A phenylalanine on a strand, with an aspartate just beyond it, marks this site on a chromo domain-containing protein from Macrosiphum euphorbiae. The binder is an antibody Fv. Every structure and binding effect described here is computed, and none is measured.

Target sequence: MSVRENDNTTTPNSETKIMEEILGVTKFDENLTFLVKWANIEEPQIILAEQLNLLYPQKVIKYYEARLRFD

Starting design: VH: EVQLVESGAEVKKPGASVKVSCKASGYNFLDSVMTWVRQAPGQGLEWMGWIIPDIGFTNYAQRLQGRVTMTTDTSTSTAYMELRSLRSDDTAVYYCARVRLNRNSGLNFYFDPWGQGTLVTVSS VL: DIQMTQSPSSLSASVGDRVTITCRASQSIGYLLNWYQQKPGKAPKLLISAATSLQSGVPSRFSGSGSGTDFTLTISSLQPDDFATYYCQQGSLYNITFGQGTKLEIK

The two are predicted to dock like this:
């Protein structure tokens, strides 16, 4: 999470991280956000869904699939 | 207008518990994060933790683990902070604050507005 | 944890002076730094978010600068209303920390 400042010099450090679990999804100030537990980082982190969708699409798809409801 | 209104001042004995409430209005309580910050007399600001009301997730400052519980009642848009096993050095003003998210300079979290503060006095 | 160190702890200045308060993070936090003003008996008030963004209603004599580990709050021409304590805060939600504060007093 140390590098998220600039769109032309660095990429978010989340690409080098191993995701353990998506703990939840919620709106936060009109933004869809995930609460994510990363390997070797004790505290969960809030990540924008648009970023997590791009960087970890299969994990996000699996998360939503597990929570689908058929009315 | 966004407002956070806290419960009134409390006087407690060492060993007791205190529960401070913070009623929110003027925004969608479930689309937010709430934090608690305390300030001992003449001292700086000490972050205590935060809660995400929509999912009930909490994160507490390590030095308060085991003594603090944060909860919400979404039907009344109210956050609560309970501190147990009170000591004289828990005497402080306890603030709630709405956590805001600014994504323009990275994922920046800041506090605006703050509640008016609740003085909790712990005296032997 | 990210430690935030403010400097100086206190200072005295005269109306009209240029005042500079610094905040240093123990590791890089990018632009994730916010500034608050607190007057006696009142809750803190947000002045600047994300190192440089001036909040609505805050006088333009306040400005912020810096990135990475070193940040500065500047008051270009001190006014009587500016005597207060100032706090920096790193903007990481998972382990929020404040600087210890800088008390600004009238000389």
């Amino acid at each position: 999470m140390s590098v998220r400042e600039n769109d032309n010099t660095t990429t978010p450090n989340s690409e080098t991280k191993i995701m353990e679990e998506i703990l939840g999804v919620t709106k936060f100030d009109e933004n869809l956000t995930f609460l994510v537990k990363w390997a070797n980082i004790e505290e969960p982190q809030i990540i924008l869904a648009e970023q997590l969708n791009l960087l970890y699409p299969q994990k996000v798809i699996k998360y939503y699939e597990a929570r689908l409801r058929f009315d | 207008e966004v407002q956070l209104v806290e419960s009134g001042a409390e006087v407690k004995k060492p060993g007791a518990s205190v529960k401070v409430s913070c009623k929110a209005s003027g925004y969608n309580f479930l689309d937010s994060v709430m934090t608690w910050v305390r300030q001992a007399p003449g001292q700086g600001l000490e972050w205590m933790g935060w809660i995400i009301p929509d999912i009930g997730f909490t994160n507490y400052a390590q030095r308060l683990q085991g003594r603090v519980t944060m909860t919400t009642d979404t039907s009344t848009s109210t956050a609560y902070m309970e501190l147990r096993s009170l000591r004289s050095d828990d005497t402080a003003v306890y603030y709630c604050a709405r956590v805001r998210l600014n994504r323009n300079s990275g994922l920046n979290f800041y506090f605006d507005p703050w509640g008016q503060g609740t003085l909790v006095t712990v005296s032997s | 944890d990210i430690q935030m160190t403010q400097s100086p702890s206190s200072l005295s200045a005269s109306v009209g002076d240029r005042v500079t308060i610094t905040c240093r993070a123990s590791q890089s936090i990018g632009y994730l730094l916010n500034w608050y003003q607190q007057k006696p008996g009142k809750a803190p008030k947000l002045l600047i978010s994300a190192a440089t963004s001036l909040q609505s209603g805050v006088p333009s004599r306040f400005s912020g600068s810096g990135s990475g580990t070193d940040f500065t709050l500047t008051i270009s021409s001190l006014q009587p209303d500016d005597f207060a304590t100032y706090y920096c805060q790193q903007g990481s939600l998972y382990n929020i920390t404040f600087g210890q504060g800088t008390k600004l007093e009238i000389k």

H: and L: mark the binder's heavy and light chains, numbered sequentially; residues without a prefix are the target's. Each round makes changes to the template, the best design so far.

Is changing H: valine 33 to threonine and H: leucine 107 to proline an improvement? The valine rests on Phe28, the leucine on Ile46 and Leu48.

No, it is a predicted step backward. H:Thr33 still meets Phe28, but H:Pro107 loses Ile46, and H:Asp31 loses its salt bridge to Lys27. Proline may restrict the loop while covering less hydrophobic surface.

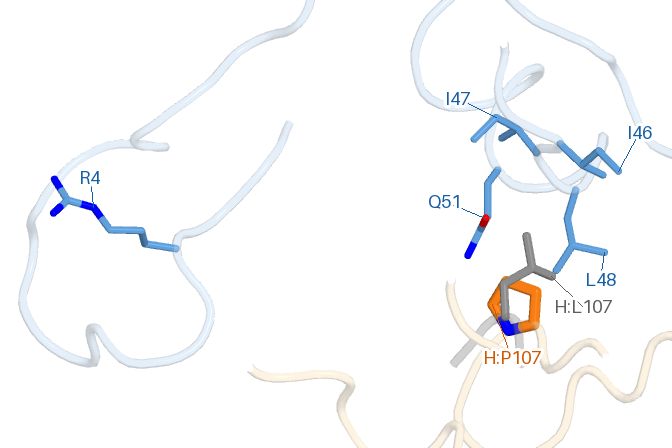
H: leucine 107 to proline near Ile46 and Leu48, with old side chains gray, new ones orange and target residues blue. Throughout, dashed lines are the polar contacts of just the one model drawn; some don't hold up in repeat predictions, and the text doesn't count them.

Keep or cut H: valine 33 to phenylalanine, H: valine 99 to tyrosine and L: leucine 93 to methionine? Both valines touch Phe28; the leucine touches Ile46.

Cut; predicted binding worsens. Those contacts survive and H:Phe33 adds Ile46, but H:Arg103 leaves Leu48. The larger rings may crowd the space around Phe28.

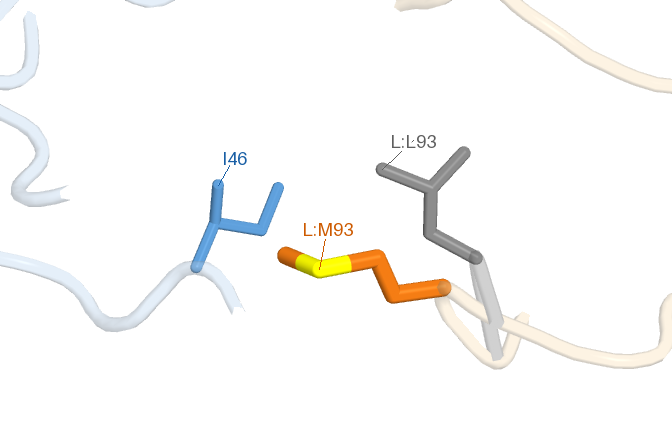
L: leucine 93 to methionine beside Ile46, the old binder overlaid on the new pose.

How should we classify H: aspartate 31 to histidine, H: leucine 107 to glutamine and L: tyrosine 94 to methionine? The aspartate pairs with Lys27, the leucine covers Ile46 and Leu48, and the tyrosine meets Glu43 and Gln45.

They are predicted to enhance affinity, and become the template. H:His31 touches Lys27 without a salt bridge, L:Met94 finds Ile46, and H:Gln107 hydrogen-bonds to the backbone of Ile46 and Leu48. Satisfying that strand's polar groups plausibly helps, though no change is tested alone.

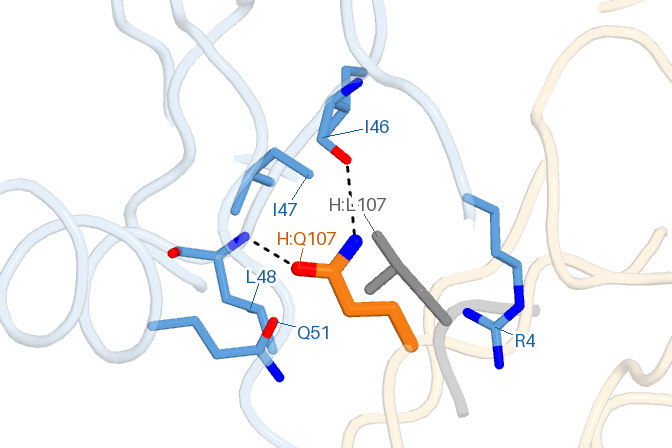
H: leucine 107 to glutamine beside Ile46, Ile47 and Leu48.

What happens to binding with H: asparagine 28 to aspartate, H: isoleucine 52 to valine and H: leucine 101 to tyrosine? The asparagine grazes Glu30, the isoleucine contacts Leu35 and Ile46, and the leucine spans Phe28 and Leu48.

It is likely impaired, and severely. H:Tyr101 keeps the leucine's contacts, but the shorter H:Val52 hardly reaches the target, and H:Arg98 loses its salt bridge to Asp29. Thinner packing and added negative charge near an acidic loop could both contribute.

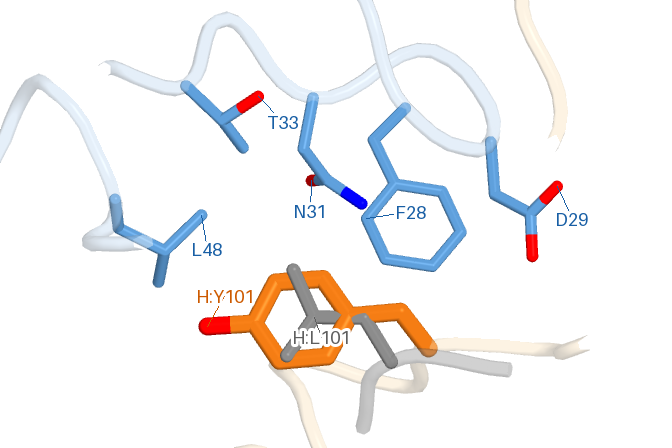
H: leucine 101 to tyrosine near Phe28, Asp29 and Leu48.

Should H: valine 33 to methionine, H: asparagine 59 to leucine and H: arginine 100 to tryptophan count as a downgrade? The old residues meet Phe28, Glu43 and Asp29 respectively, the arginine through a salt bridge.

Yes, a large predicted downgrade. The complex cannot be modelled reliably, so new contacts are unknown. Removing a charged partner for Asp29 while adding bulk is a possible cause.

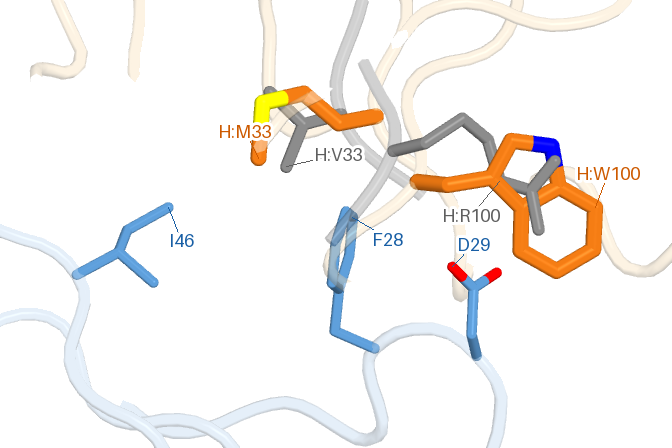
H: valine 33 to methionine and H: arginine 100 to tryptophan, with Phe28, Asp29 and Ile46.

Do H: leucine 30 to alanine and H: leucine 101 to serine make a stronger binder? The first only brushes Thr26; the second spans Phe28 and Leu48, its backbone bonded to Asp29.

No, a much weaker one is predicted. H:Ser101 retains only Phe28, and the bridge from H:Arg98 to Asp29 disappears. Serine is probably too small and polar here, though H:Leu30 may also have supported its own loop.

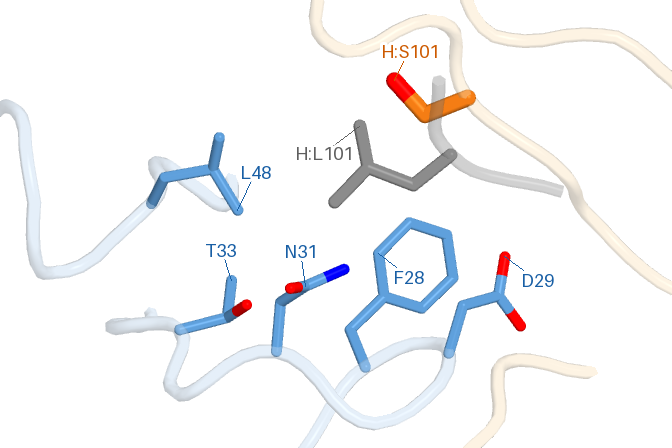
H: leucine 101 to serine near Phe28, Asp29 and Leu48.

Do H: leucine 101 to methionine and H: arginine 103 to isoleucine improve on the template? The leucine lies across Phe28 and Leu48; the arginine touches Leu48, hydrogen-bonds to Asn31 and pairs with Glu50.

No, the prediction is on par, and the template stays. H:Met101 covers the same pair, while H:Ile103 meets Asn31 and Leu48. The Glu50 salt bridge is gone, so it may be dispensable when nonpolar packing remains.

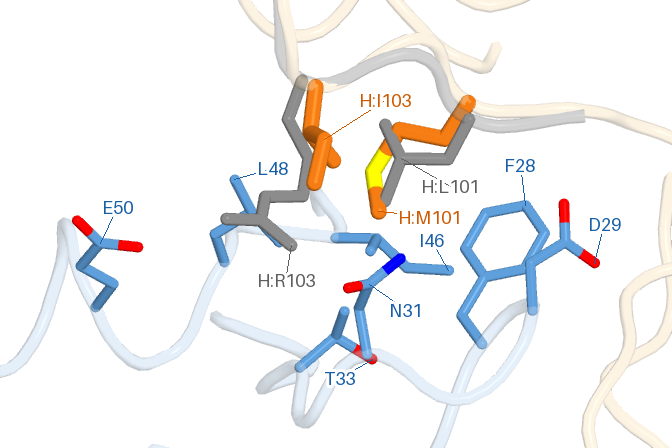
H: leucine 101 to methionine and H: arginine 103 to isoleucine, with Phe28, Leu48 and Glu50.

What is the call on H: tryptophan 50 to glutamate, H: phenylalanine 57 to tryptophan and H: glutamine 107 to tyrosine? The tryptophan skims Leu35 and Pro44, the phenylalanine covers those and Leu23, and the glutamine bonds to the Ile46 and Leu48 backbone.

Cut; modelled binding worsens. H:Glu50 holds no steady contact, H:Trp57 loses Leu23, and H:Tyr107 gains Gln51 but drops the Ile46 bond. A charge beside the hydrophobic patch may add to these losses.

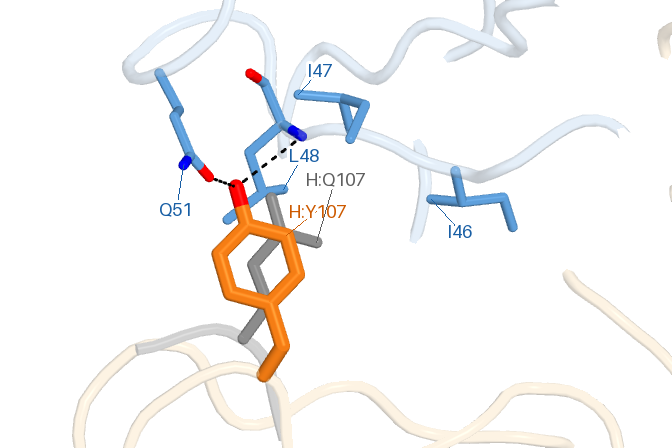
H: glutamine 107 to tyrosine beside Ile46, Leu48 and Gln51.

Which way does affinity go with H: isoleucine 55 to leucine, H: arginine 103 to lysine and L: asparagine 95 to proline? The isoleucine touches Leu35, the arginine Asn31, Leu48 and Glu50, and the asparagine hydrogen-bonds to Glu43.

Predicted affinity rises, making this the template. H:Leu55 extends to Gly24 and Thr26, H:Lys103 keeps Leu48 and Glu50, and L:Pro95 rests against Glu43. Broader strand coverage and a stiffer light-chain loop may outweigh the lost hydrogen bonds.

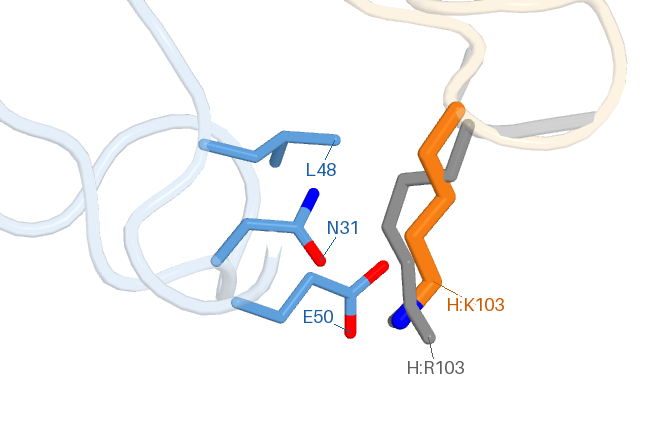
H: arginine 103 to lysine near Asn31, Leu48 and Glu50.

Would H: leucine 55 to methionine, H: leucine 101 to histidine and L: proline 95 to threonine improve, impair or maintain binding? The first leucine covers Gly24, Thr26 and Leu35, the second Phe28 and Leu48; the proline meets Glu43.

They likely impair it. H:Met55 keeps its partners and H:His101 adds hydrogen bonds to Phe28 and Asn31, but L:Thr95 disengages and its neighbors loosen their hold on Gln45. The proline may have been positioning that loop.

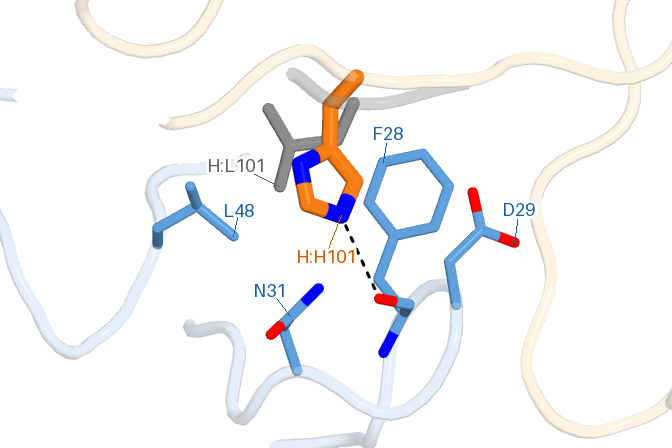
H: leucine 101 to histidine near Phe28, Asn31 and Leu48, the old binder overlaid on the new pose.

Is it a downgrade to change H: arginine 100 to lysine and H: lysine 103 to leucine? The arginine pairs with Asp29; the lysine pairs with Glu50 and touches Leu48.

Yes, by prediction. H:Lys100 still bridges to Asp29, but H:Arg98 no longer does, and H:Leu103 retains only Leu48. Since an earlier variant tolerated losing Glu50, the disturbance at Asp29 seems the likelier cause.

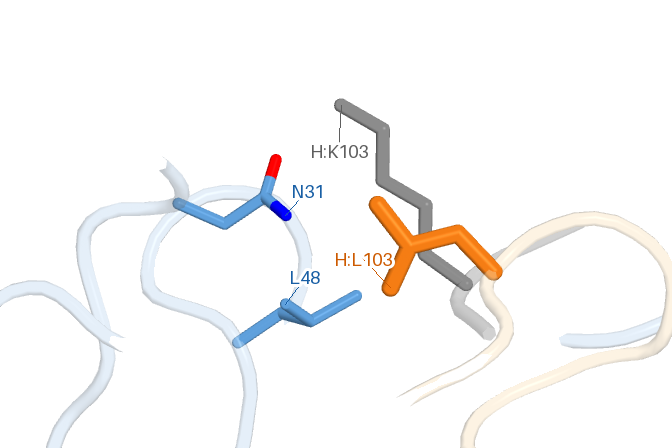
H: lysine 103 to leucine near Asn31 and Leu48, the old binder overlaid on the new pose.

Is binding stronger with H: leucine 55 to aspartate, H: phenylalanine 57 to isoleucine and H: arginine 100 to serine? The first two share Leu35 and cover the nearby strand and Pro44; the arginine pairs with Asp29.

No, it is predicted to be far weaker. H:Asp55 and H:Ser100 make only glancing contact, H:Ile57 keeps just Leu35, and H:Arg98 also releases Asp29. Hydrophobic cover and charge pairing appear to fail together.

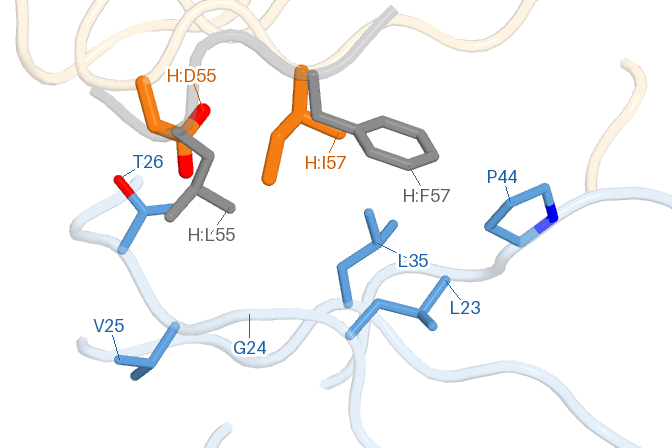
H: leucine 55 to aspartate and H: phenylalanine 57 to isoleucine, with Leu23, Thr26, Leu35 and Pro44.

Are H: phenylalanine 57 to tyrosine and H: phenylalanine 109 to proline a step forward? The first ring touches Leu23, Leu35 and Pro44, the second Phe28 and Ile46.

No, the prediction is a step back. H:Tyr57 loses Leu23, H:Pro109 loses Phe28, and hydrogen bonds shift along CDR-H3. Every replacement at H:57 has given up Leu23, suggesting that phenylalanine fits there best.

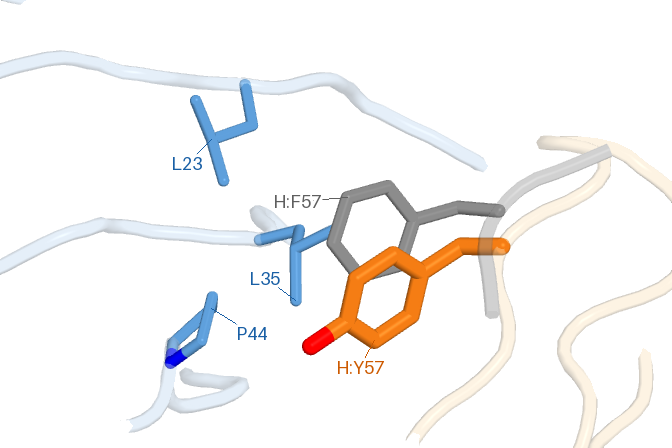
H: phenylalanine 57 to tyrosine near Leu23, Leu35 and Pro44.

Should we keep H: tryptophan 50 to phenylalanine and H: serine 105 to arginine? The tryptophan now lies against Leu35 and Ile46; the serine has no steady partner.

Keep; predicted binding improves, giving a new template. H:Phe50 touches just Ile46 and H:Arg105 has no steady contact, so the contacts do not explain the gain. Extra positive charge might suit this acidic target from a distance.

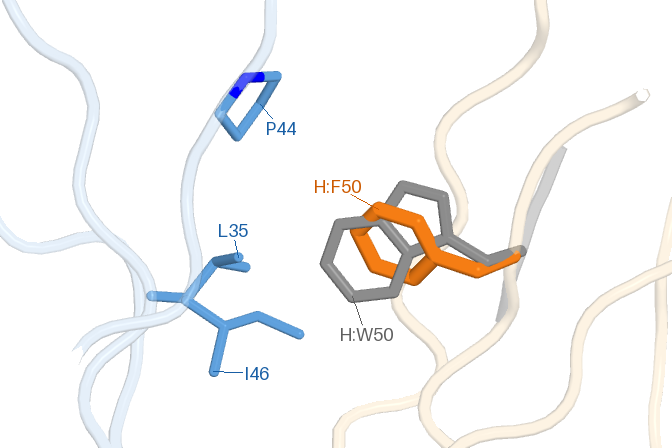
H: tryptophan 50 to phenylalanine near Leu35, Pro44 and Ile46.

Are H: phenylalanine 50 to arginine, H: phenylalanine 109 to valine and L: leucine 93 to aspartate enhancing, reducing or neutral? Both rings touch Ile46, the second also Phe28, and the leucine meets Gln45.

They sharply reduce predicted affinity. H:Arg50 bonds to the Pro44 backbone, but H:Val109 and L:Asp93 lose steady contact. One hydrogen bond probably cannot repay uncovering so much nonpolar surface.

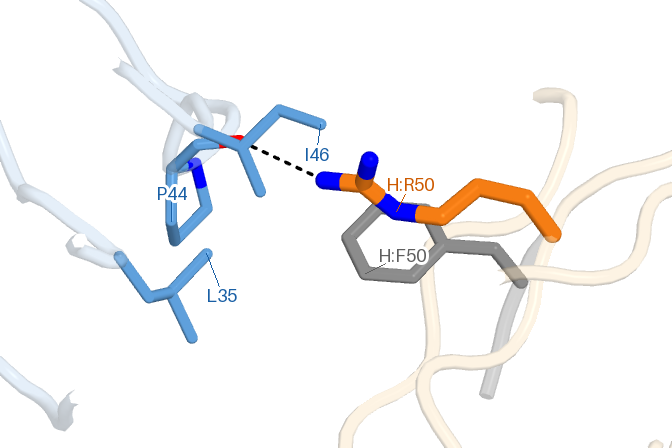
H: phenylalanine 50 to arginine near Leu35, Pro44 and Ile46.

What should we expect from H: lysine 103 to arginine and L: leucine 93 to phenylalanine? The lysine engages Leu48 and Glu50, the leucine Gln45.

Binding is likely impaired. H:Arg103 adds Asn31 and L:Phe93 adds Ile41, each keeping its old partners. The contacts give no clear reason, and show that touching more need not mean better predicted binding.

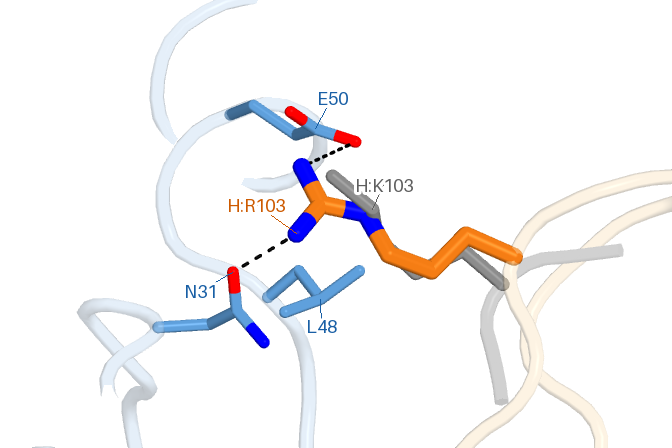
H: lysine 103 to arginine near Asn31, Leu48 and Glu50.

Do H: arginine 98 to alanine, H: phenylalanine 109 to leucine and L: proline 95 to tyrosine amount to a downgrade? The arginine pairs with Asp29, the phenylalanine touches Phe28 and Ile46, and the proline Glu43.

Yes, a steep one in the prediction. H:Leu109 and L:Tyr95 keep those partners, but H:Ala98 cannot reach Asp29, and H:Phe50 and H:Ile52 leave Ile46. The missing salt bridge is a leading suspect.

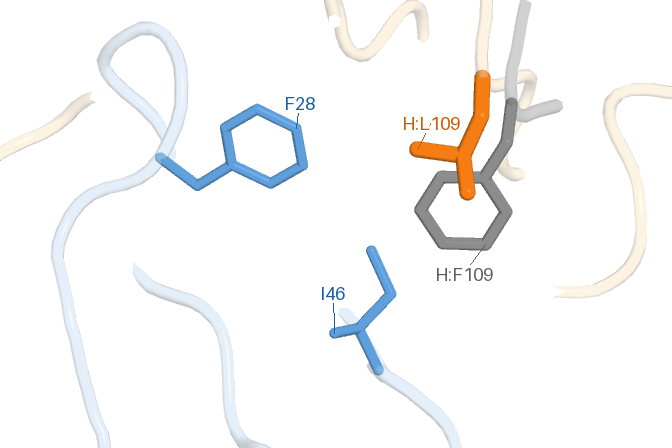
H: phenylalanine 109 to leucine beside Phe28 and Ile46.

Is the variant with H: arginine 98 to isoleucine and L: proline 95 to glycine a stronger binder? The arginine bridges to Asp29, and the proline leans on Glu43.

No, it is predicted to be much weaker. Neither replacement holds a steady contact. Both variants lacking H:Arg98 fare badly, which points to its charge, though both also remove L:Pro95.

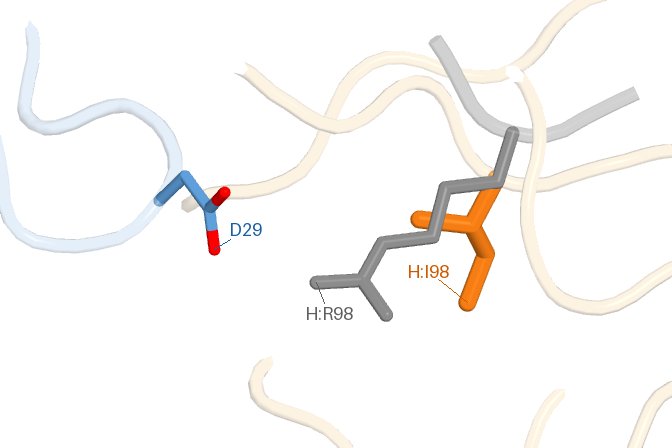
H: arginine 98 to isoleucine beside Asp29.

The best design overall is the template from the fourteenth round, confidently modelled and predicted to bind far better than the start. It carries H:His31, H:Phe50, H:Leu55, H:Lys103, H:Arg105, H:Gln107, L:Met94 and L:Pro95.

Final design: VH: EVQLVESGAEVKKPGASVKVSCKASGYNFLHSVMTWVRQAPGQGLEWMGFIIPDLGFTNYAQRLQGRVTMTTDTSTSTAYMELRSLRSDDTAVYYCARVRLNKNRGQNFYFDPWGQGTLVTVSS VL: DIQMTQSPSSLSASVGDRVTITCRASQSIGYLLNWYQQKPGKAPKLLISAATSLQSGVPSRFSGSGSGTDFTLTISSLQPDDFATYYCQQGSLMPITFGQGTKLEIK

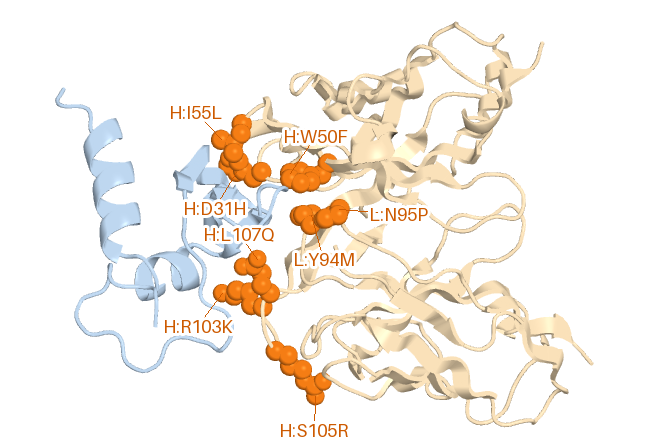
The whole final complex, target pale blue and binder pale orange, with side chains that differ from the start as orange spheres.

What does this target want from a binder? The predictions favor hydrophobic cover with well-placed polar anchors. Phe28, Ile46 and Leu48 take H:Val33, H:Val99, H:Phe50, H:Phe109 and a leucine or methionine at H:101. The patch around Leu23, Thr26, Leu35 and Pro44 takes H:Ile52, H:Leu55 and H:Phe57. Asp29 is best served by arginines at both H:98 and H:100, the Ile46 to Leu48 backbone by H:Gln107, and the Glu43 and Gln45 edge by L:Leu93, L:Met94 and L:Pro95. Pairing H:Lys103 with Glu50 seems less essential.

Because changes come in groups, individual credit remains an inference. Still, the predictions argue against weakening the pairing with Asp29, crowding Phe28, shrinking the hydrophobic side chains at H:52, H:101 or H:109, and putting charges at H:50 or H:55.